# Reading a minibinder's interface with a MerR family regulator

The starting design is an 84-residue helical minibinder that lays its second helix against a MerR family transcriptional regulator from Alphaproteobacteria.

Target: MPHRTVTTARAAEIVGVGYEGLRSYLKRGLGGRAGMLPGFHKPGTDIHDDPNPRAKWKRFSVPDLCLFRMAKLLIDAGFTFEAANSVVSQQDLWSAFAHDRKPVPRLMAIWPPYGNHIIYEPDQMELLKKALEEAPEIVTLINLGEVHAHVLAALGSEGSPRADAEQSAA

Starting design: MEELVKEILEVLDGKNEFLAYRLFYLYIIASEDFGVSEKEYLSVVKKGVKKYREEHGEIKDESFDNVVLEVLKLLIENKEAVKD

The predicted pose of the binder on its target:
């Protein structure tokens, strides 16, 4: 259950972008190697040349969805695509989401040139405080736990008719 | 950690946890689309990693996508060969 995958159409809904928008981002390399999916075939090969159905090839894991959601939120906040993509293409970030069975209130600090980052565990707030005393003039903090919670809530609401009934009964 | 992830990581000599998780998610898809068991999948992963190492040497971070694609290629070939 926690290891679900979704197609591109469902991923776009969960992330909060249009289907063609997500496809465009993926074509531009959104998520770097973290977002590379089974069925994307060899590098440089057109996906249409593979004999398998396209829908079965483009699958996105929960960690993938978290990265895409982060990128969308960063772009909404005014980051360029390239900056947002640099932030979300970090392997340690993908791995953190992959390890978490449920949302963990990690904070990710980022600063220019984007790619620079530190992920703080919930018990490392004193370390964050000290780092901020010596940080660049502008540092962005990202609440990884809330990103993860959004994705899991979207996945759970579709797979839980009883939960929907309980909410409607109010 | 999922037991299959641990087994895949062992195939990777205890390295490249990121790749182990990517290969695990490929299993989720393969189980759904190809009907492959965990045991069959692990055998394919072993073959794919071995083939990659023989042809390209050490698995590096920039190679992970190619390793995943090699395993996928073997899954497709095995499915067509046995028509499962």
């Amino acid at each position: 259950m926690p290891h679900r995958t979704v197609t591109t159409a469902r991923a776009a809904e969960i992330v909060g972008v249009g289907y063609e928008g997500l496809r465009s981002y993926l074509k531009r390399g959104l998520g770097g190697r973290a977002g590379m999916l089974p069925g994307f075939h060899k590098p440089g090969t057109d996906i249409h040349d593979d004999p398998n159905p396209r829908a079965k090839w483009k699958r996105f894991s929960v960690p993938d969805l978290c990265l895409f959601r982060m990128a969308k939120l960063l772009i909404d906040a005014g980051f360029t695509f390239e900056a947002a993509n640099s932030v979300v293409s970090q392997q340690d970030l993908w791995s953190a989401f992959a390890h978490d069975r449920k949302p963990v209130p990690r904070l990710m600090a980022i600063w220019p040139p984007y790619g620079n980052h530190i992920i703080y565990e919930p018990d490392q707030m004193e370390l964050l405080k000290k780092a901020l005393e010596e940080a660049p003039e502008i540092v962005t903090l990202i609440n990884l736990g809330e990103v993860h919670a959004h994705v899991l809530a979207a996945l759970g609401s579709e797979g839980s008719p009883r939960a929907d009934a309980e909410q409607s009964a109010a | 950690m999922e037991e299959l992830v641990k087994e895949i990581l062992e195939v990777l000599d205890g390295k490249n946890e990121f790749l182990a998780y990517r290969l695990f998610y490929l299993y989720i898809i393969a189980s759904e689309d190809f009907g492959v068991s965990e045991k069959e999948y692990l055998s394919v992963v072993k073959k794919g990693v071995k083939k990659y190492r023989e042809e390209h040497g050490e698995i590096k971070d920039e190679s992970f996508d190619n390793v995943v694609l090699e395993v996928l290629k073997l899954l497709i070939e095995n499915k067509e060969a046995v028509k499962d």

The binder's F18, Y21, R22 and Y25 gather around target W94, while its E32 and D33 form salt bridges with target R59. All structures and binding effects here are computed, so treat them as informed guesses rather than measurements.

Each candidate adds mutations to the running best, initially the starting design.

## 1. Y21S and I29Y

Q: Binder Y21 rests against target W94, A98 and H99, and I29 against target R59. With Y21S and I29Y, is predicted binding tightened or loosened?

A: Loosened, by the look of it, and no reliable pose emerges. Serine probably leaves a gap where the ring sat, or tyrosine crowds position 29.

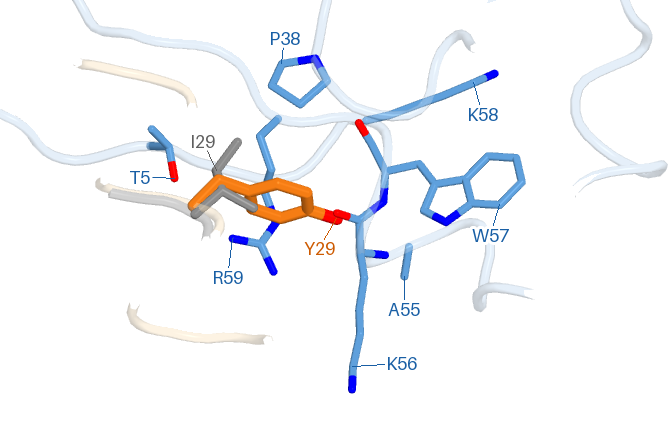
I29Y is overlaid on the earlier pose near target W57 and R59, with the old side chain gray, the new one orange and target residues blue. The close-ups each come from a single predicted structure, whose polar contacts are dashed; the text follows the consensus of the predictions, so the two can differ.

## 2. L72M and I76D

Q: Binder L72 and I76, on helix 4, make no lasting target contact. Do L72M and I76D reduce predicted binding?

A: No, they increase it greatly, and this candidate becomes the running best. The pose shifts: M72 meets target P38 and W57, while D76 forms a salt bridge with target K56 and a hydrogen bond to W57. Binder A30 also reaches W57. Together, a flexible hydrophobic chain and an acid seem to anchor helix 4.

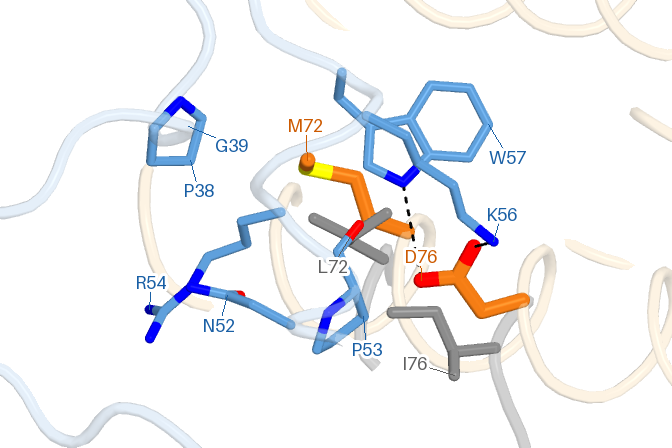
L72M and I76D are shown with target P38, K56 and W57.

## 3. F18T, Y25I and D76L

Q: Binder F18 touches target A34, G35, Q91 and W94; Y25 touches target S61, P63, W94 and A98; D76 holds target K56 and W57. Would the F18T, Y25I, D76L candidate bind better or worse than the running best?

A: Much worse, the prediction says, with no settled pose. Losing two rings and a salt bridge plausibly costs too much.

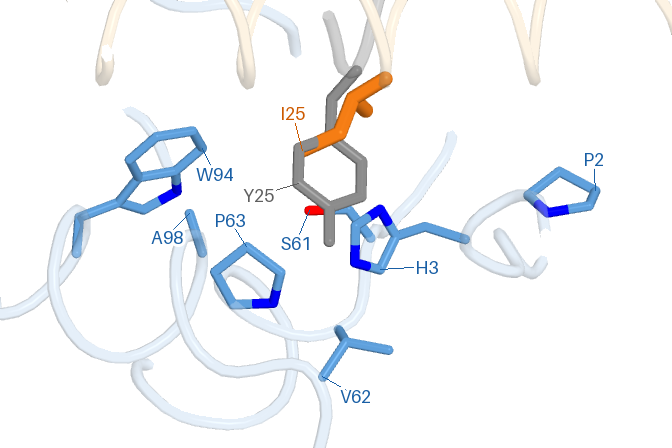
Y25I is shown with target S61, P63, W94 and A98.

## 4. R22Y, F34L and K73S

Q: Binder R22 hydrogen-bonds to the backbone of target G35 and M36 and leans on W94. Binder F34 lies against target K56 and W57, while K73 has no regular partner. How does the R22Y, F34L, K73S candidate compare with the running best?

A: It is predicted to bind far more weakly, and its placement is uncertain. Tyrosine cannot reproduce arginine's fan of hydrogen-bond donors, and leucine may cover W57 less well.

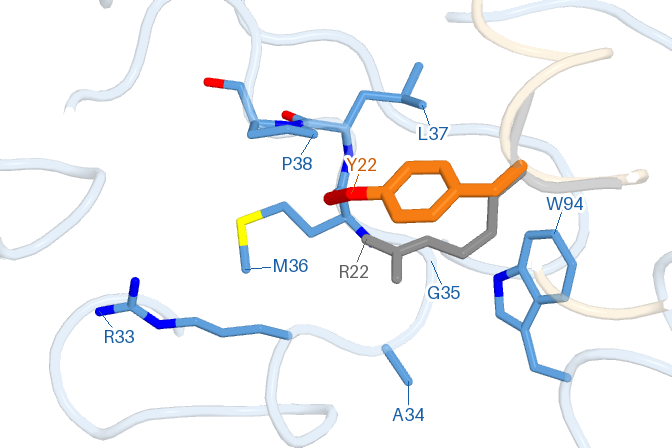
R22Y is shown with target G35, M36 and W94.

## 5. E32Y, D61G and M72V

Q: Binder E32 grazes target H3, D61 grazes target Q91, and M72 sits against target P38 and W57. Do E32Y, D61G and M72V leave binding intact?

A: No, they badly impair predicted binding, leaving no dependable pose. Valine may be too short to reach W57, and glycine may loosen helix 4.

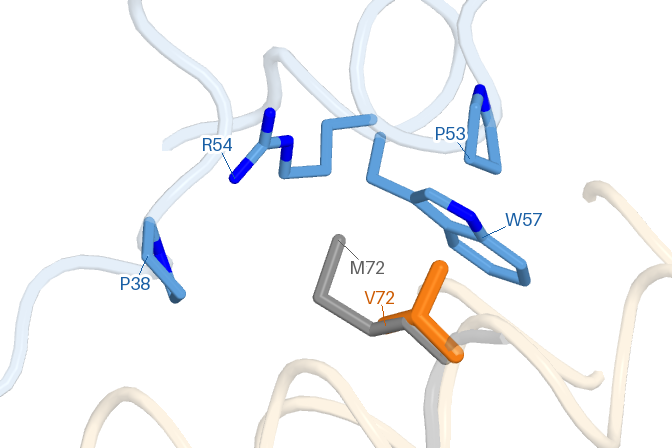
M72V is overlaid on the earlier pose beside target P38 and W57.

## 6. F18V and D61N

Q: Binder F18 spans target A34, G35, Q91 and W94, while D61 only brushes Q91. With F18V and D61N, is binding tightened or loosened?

A: Loosened sharply, in the model. V18 keeps only W94, and N61 still brushes Q91. Binder Y25 trades target A98 for H3, and binder I28 loses H3. Valine probably gives up the ring's reach without offering hydrogen bonds in exchange.

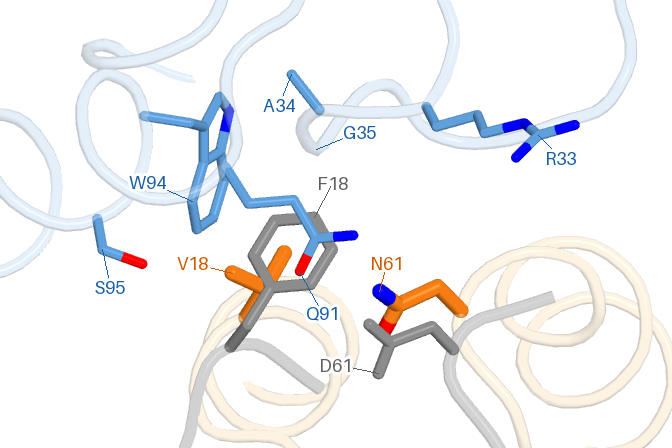
F18V and D61N are shown with target A34, Q91 and W94.

## 7. L69I and D76S

Q: Binder L69 touches target P38, and D76 engages target K56 and W57. Do L69I and D76S reduce binding?

A: Yes, predicted binding falls steeply, with no clear pose. Serine cannot make the salt bridge, and isoleucine's earlier branch may fit P38 less well.

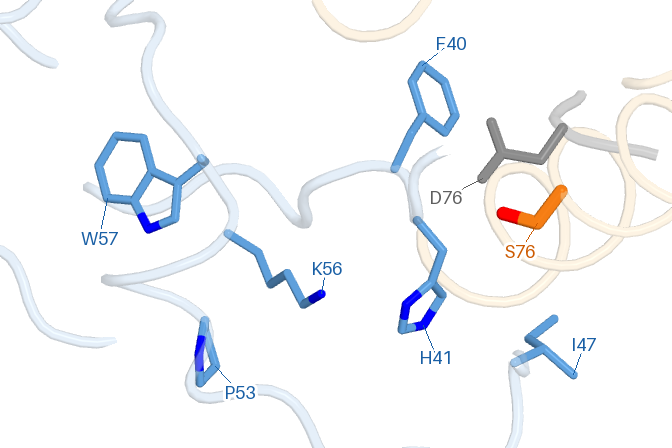
D76S is shown with target K56 and W57.

## 8. E2D, F18N and K39E

Q: Binder E2 hydrogen-bonds to target H3 and pairs with target R101. Binder F18 contacts target A34, G35, Q91 and W94, while K39 has no consistent contact. Would the E2D, F18N, K39E candidate bind better or worse than the running best?

A: Better, by prediction, so all three mutations carry forward. N18 hydrogen-bonds to target S95 and the backbone of A34 and Q91. D2 keeps only R101, and E39 stays unengaged. Binder R22 moves its backbone bonding to target R33, and Y25 exchanges target A98 for H3. Asparagine's amide seems suited to this polar rim, though its contribution is not isolated.

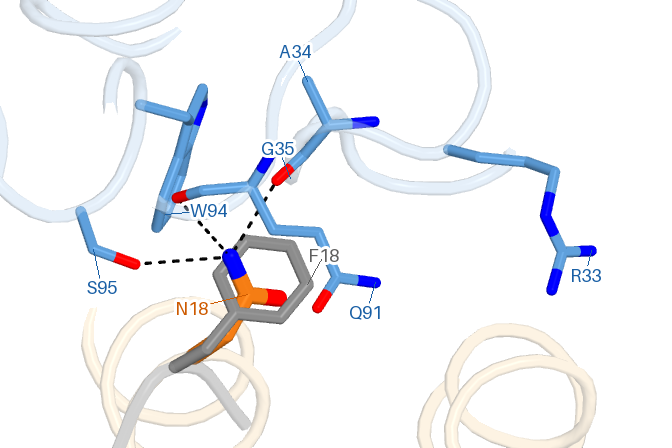
F18N is shown with target A34, Q91 and S95.

## 9. R22K and L26Y

Q: Binder R22 bonds to the backbone of target R33 and touches G35 and W94; binder L26 nestles against target L37 and W57. How does the R22K, L26Y candidate compare with the running best?

A: It is expected to bind far more weakly, and no convincing pose appears. Lysine keeps the charge but lacks arginine's flat guanidinium group, while tyrosine may overfill leucine's space.

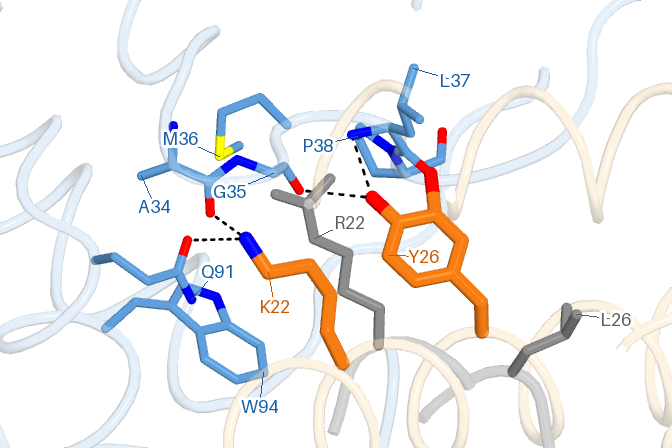
R22K and L26Y are shown with target G35, L37 and W94.

## 10. D61N and D65L

Q: Binder D61 skims target R33 and Q91, and D65 touches target P38. Do D61N and D65L leave binding intact?

A: No, modelled binding suffers heavily, and the pose is unresolved. These modest contacts hardly explain it, though removing two acids may matter beside a target surface rich in basic residues.

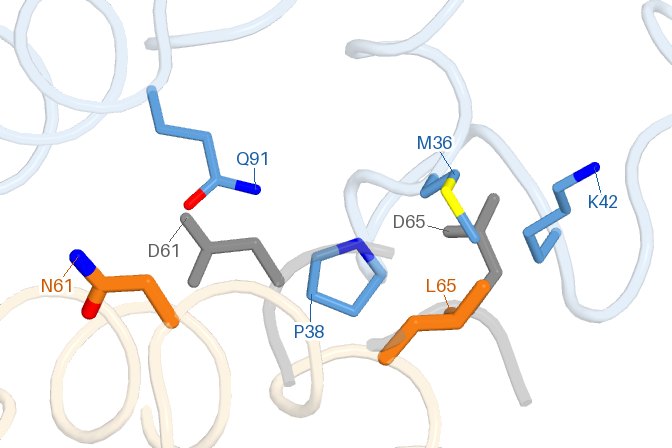
D65L and D61N are shown with target P38, K42 and Q91.

## 11. R22T and D76Q

Q: Binder R22 contacts target R33, G35 and W94, and D76 pairs with target K56. With R22T and D76Q, is binding tightened or loosened?

A: Greatly loosened, according to the prediction, with no trustworthy pose. Threonine likely falls short of the target backbone, and neutral glutamine forfeits the salt bridge.

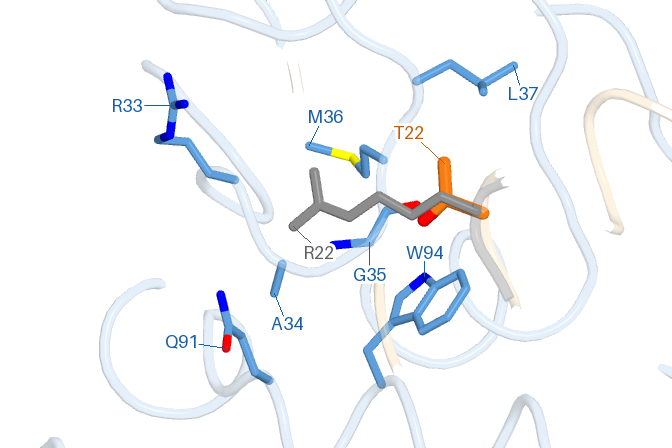
R22T is shown with target R33, G35 and W94.

## 12. F24N, V68L and K73H

Q: Binder F24 lies against target H3 and V68 against target P38, while K73 has no stable contact. Do F24N, V68L and K73H reduce binding?

A: Yes, computed binding drops a long way, and no firm pose is found. Asparagine may uncover H3, or the larger leucine may crowd P38.

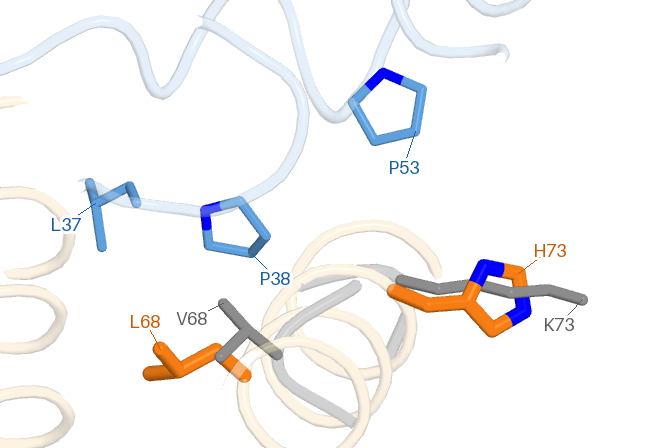
V68L and K73H are shown with target L37, P38 and P53.

## 13. E17Q and S63G

Q: Binder E17 only grazes target H99, and S63 has no persistent contact. Would the E17Q, S63G candidate bind better or worse than the running best?

A: Better, in the model, and it becomes the running best. Neither new residue holds a steady target contact, so the contacts do not explain the gain.

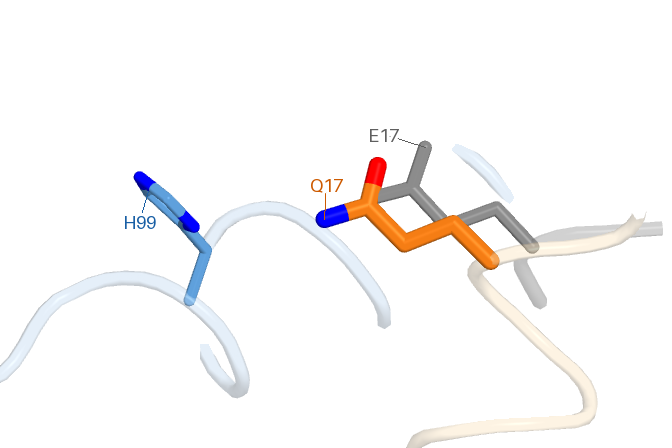
E17Q is shown with target H99.

## 14. R22F and D61Q

Q: Binder R22 bonds to the backbone of target R33 and rests on G35 and W94, while D61 brushes target Q91. How does the R22F, D61Q candidate compare with the running best?

A: Its predicted binding is much weaker, with the pose in doubt. Phenylalanine's ring cannot supply arginine's hydrogen bond, though losing the acid at 61 could also contribute.

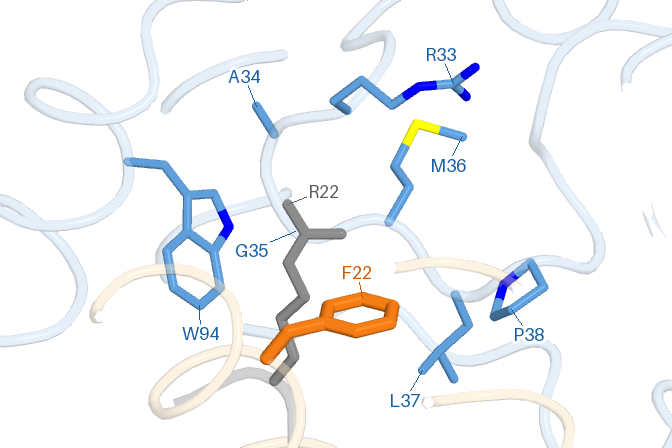
R22F is shown with target R33, G35 and W94.

## 15. N18S, I29E and D33E

Q: Binder N18 hydrogen-bonds to target A34, Q91 and S95; I29 touches target T5, W57 and R59; D33 pairs with R59. Do N18S, I29E and D33E leave binding intact?

A: No, they severely impair predicted binding, and no credible pose remains. Serine probably cannot span asparagine's partners, and glutamate at 29 puts charge against W57's ring.

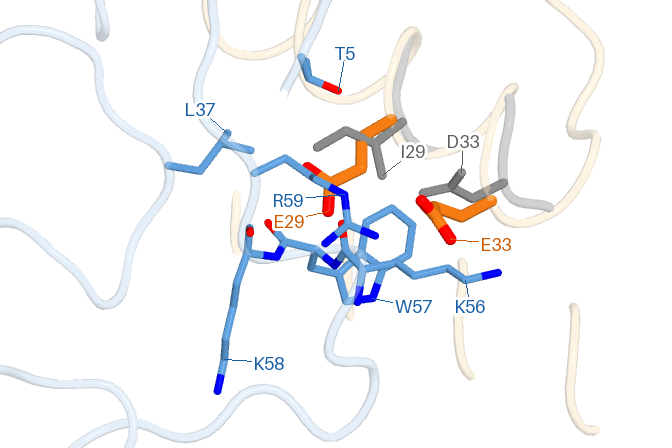
I29E and D33E are overlaid on the earlier pose near target T5, W57 and R59.

## What this target wants

The best design overall is candidate 13, carrying E2D, E17Q, F18N, K39E, S63G, L72M and I76D. It is predicted to bind far better than the start, with a confidently modelled interface.

Final design: MDELVKEILEVLDGKNQNLAYRLFYLYIIASEDFGVSEEEYLSVVKKGVKKYREEHGEIKDEGFDNVVLEVMKLLDENKEAVKD

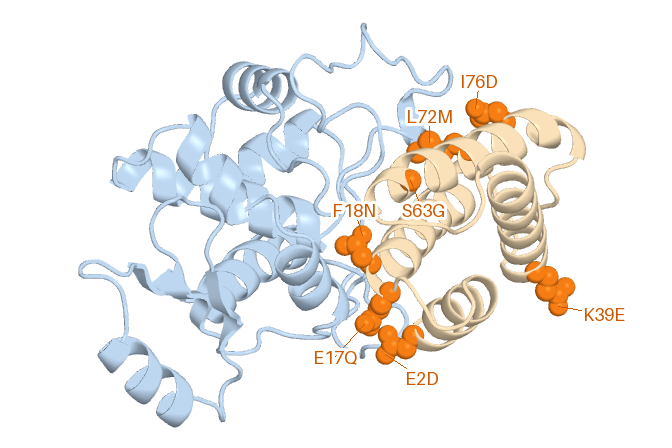
The final complex shows the target in pale blue and the binder in pale orange, with side chains that differ from the start as orange spheres.

The predictions favor covering two target tryptophans. Binder Y21, R22 and Y25 surround W94, while hydrophobic L26, I29, A30, F34, M72 and L75 enclose W57. Binder V68 and L69 cover target P38, and F24 and I28 meet target H3.

Around these patches, the favored side chains are polar: asparagine at binder position 18 and arginine at 22 for bonds to the target backbone, and aspartates at 2 and 33 for target R101 and R59. Binder D76 hydrogen-bonds to target W57 in the final model and pairs with K56 in earlier ones.

The predictions discourage shrinking the rings at 21, 24, 25 and 34, crowding or charging the hydrophobic contacts, and replacing R22, D61 or D76. Every candidate changes several residues at once, so these preferences remain inferences about individual positions.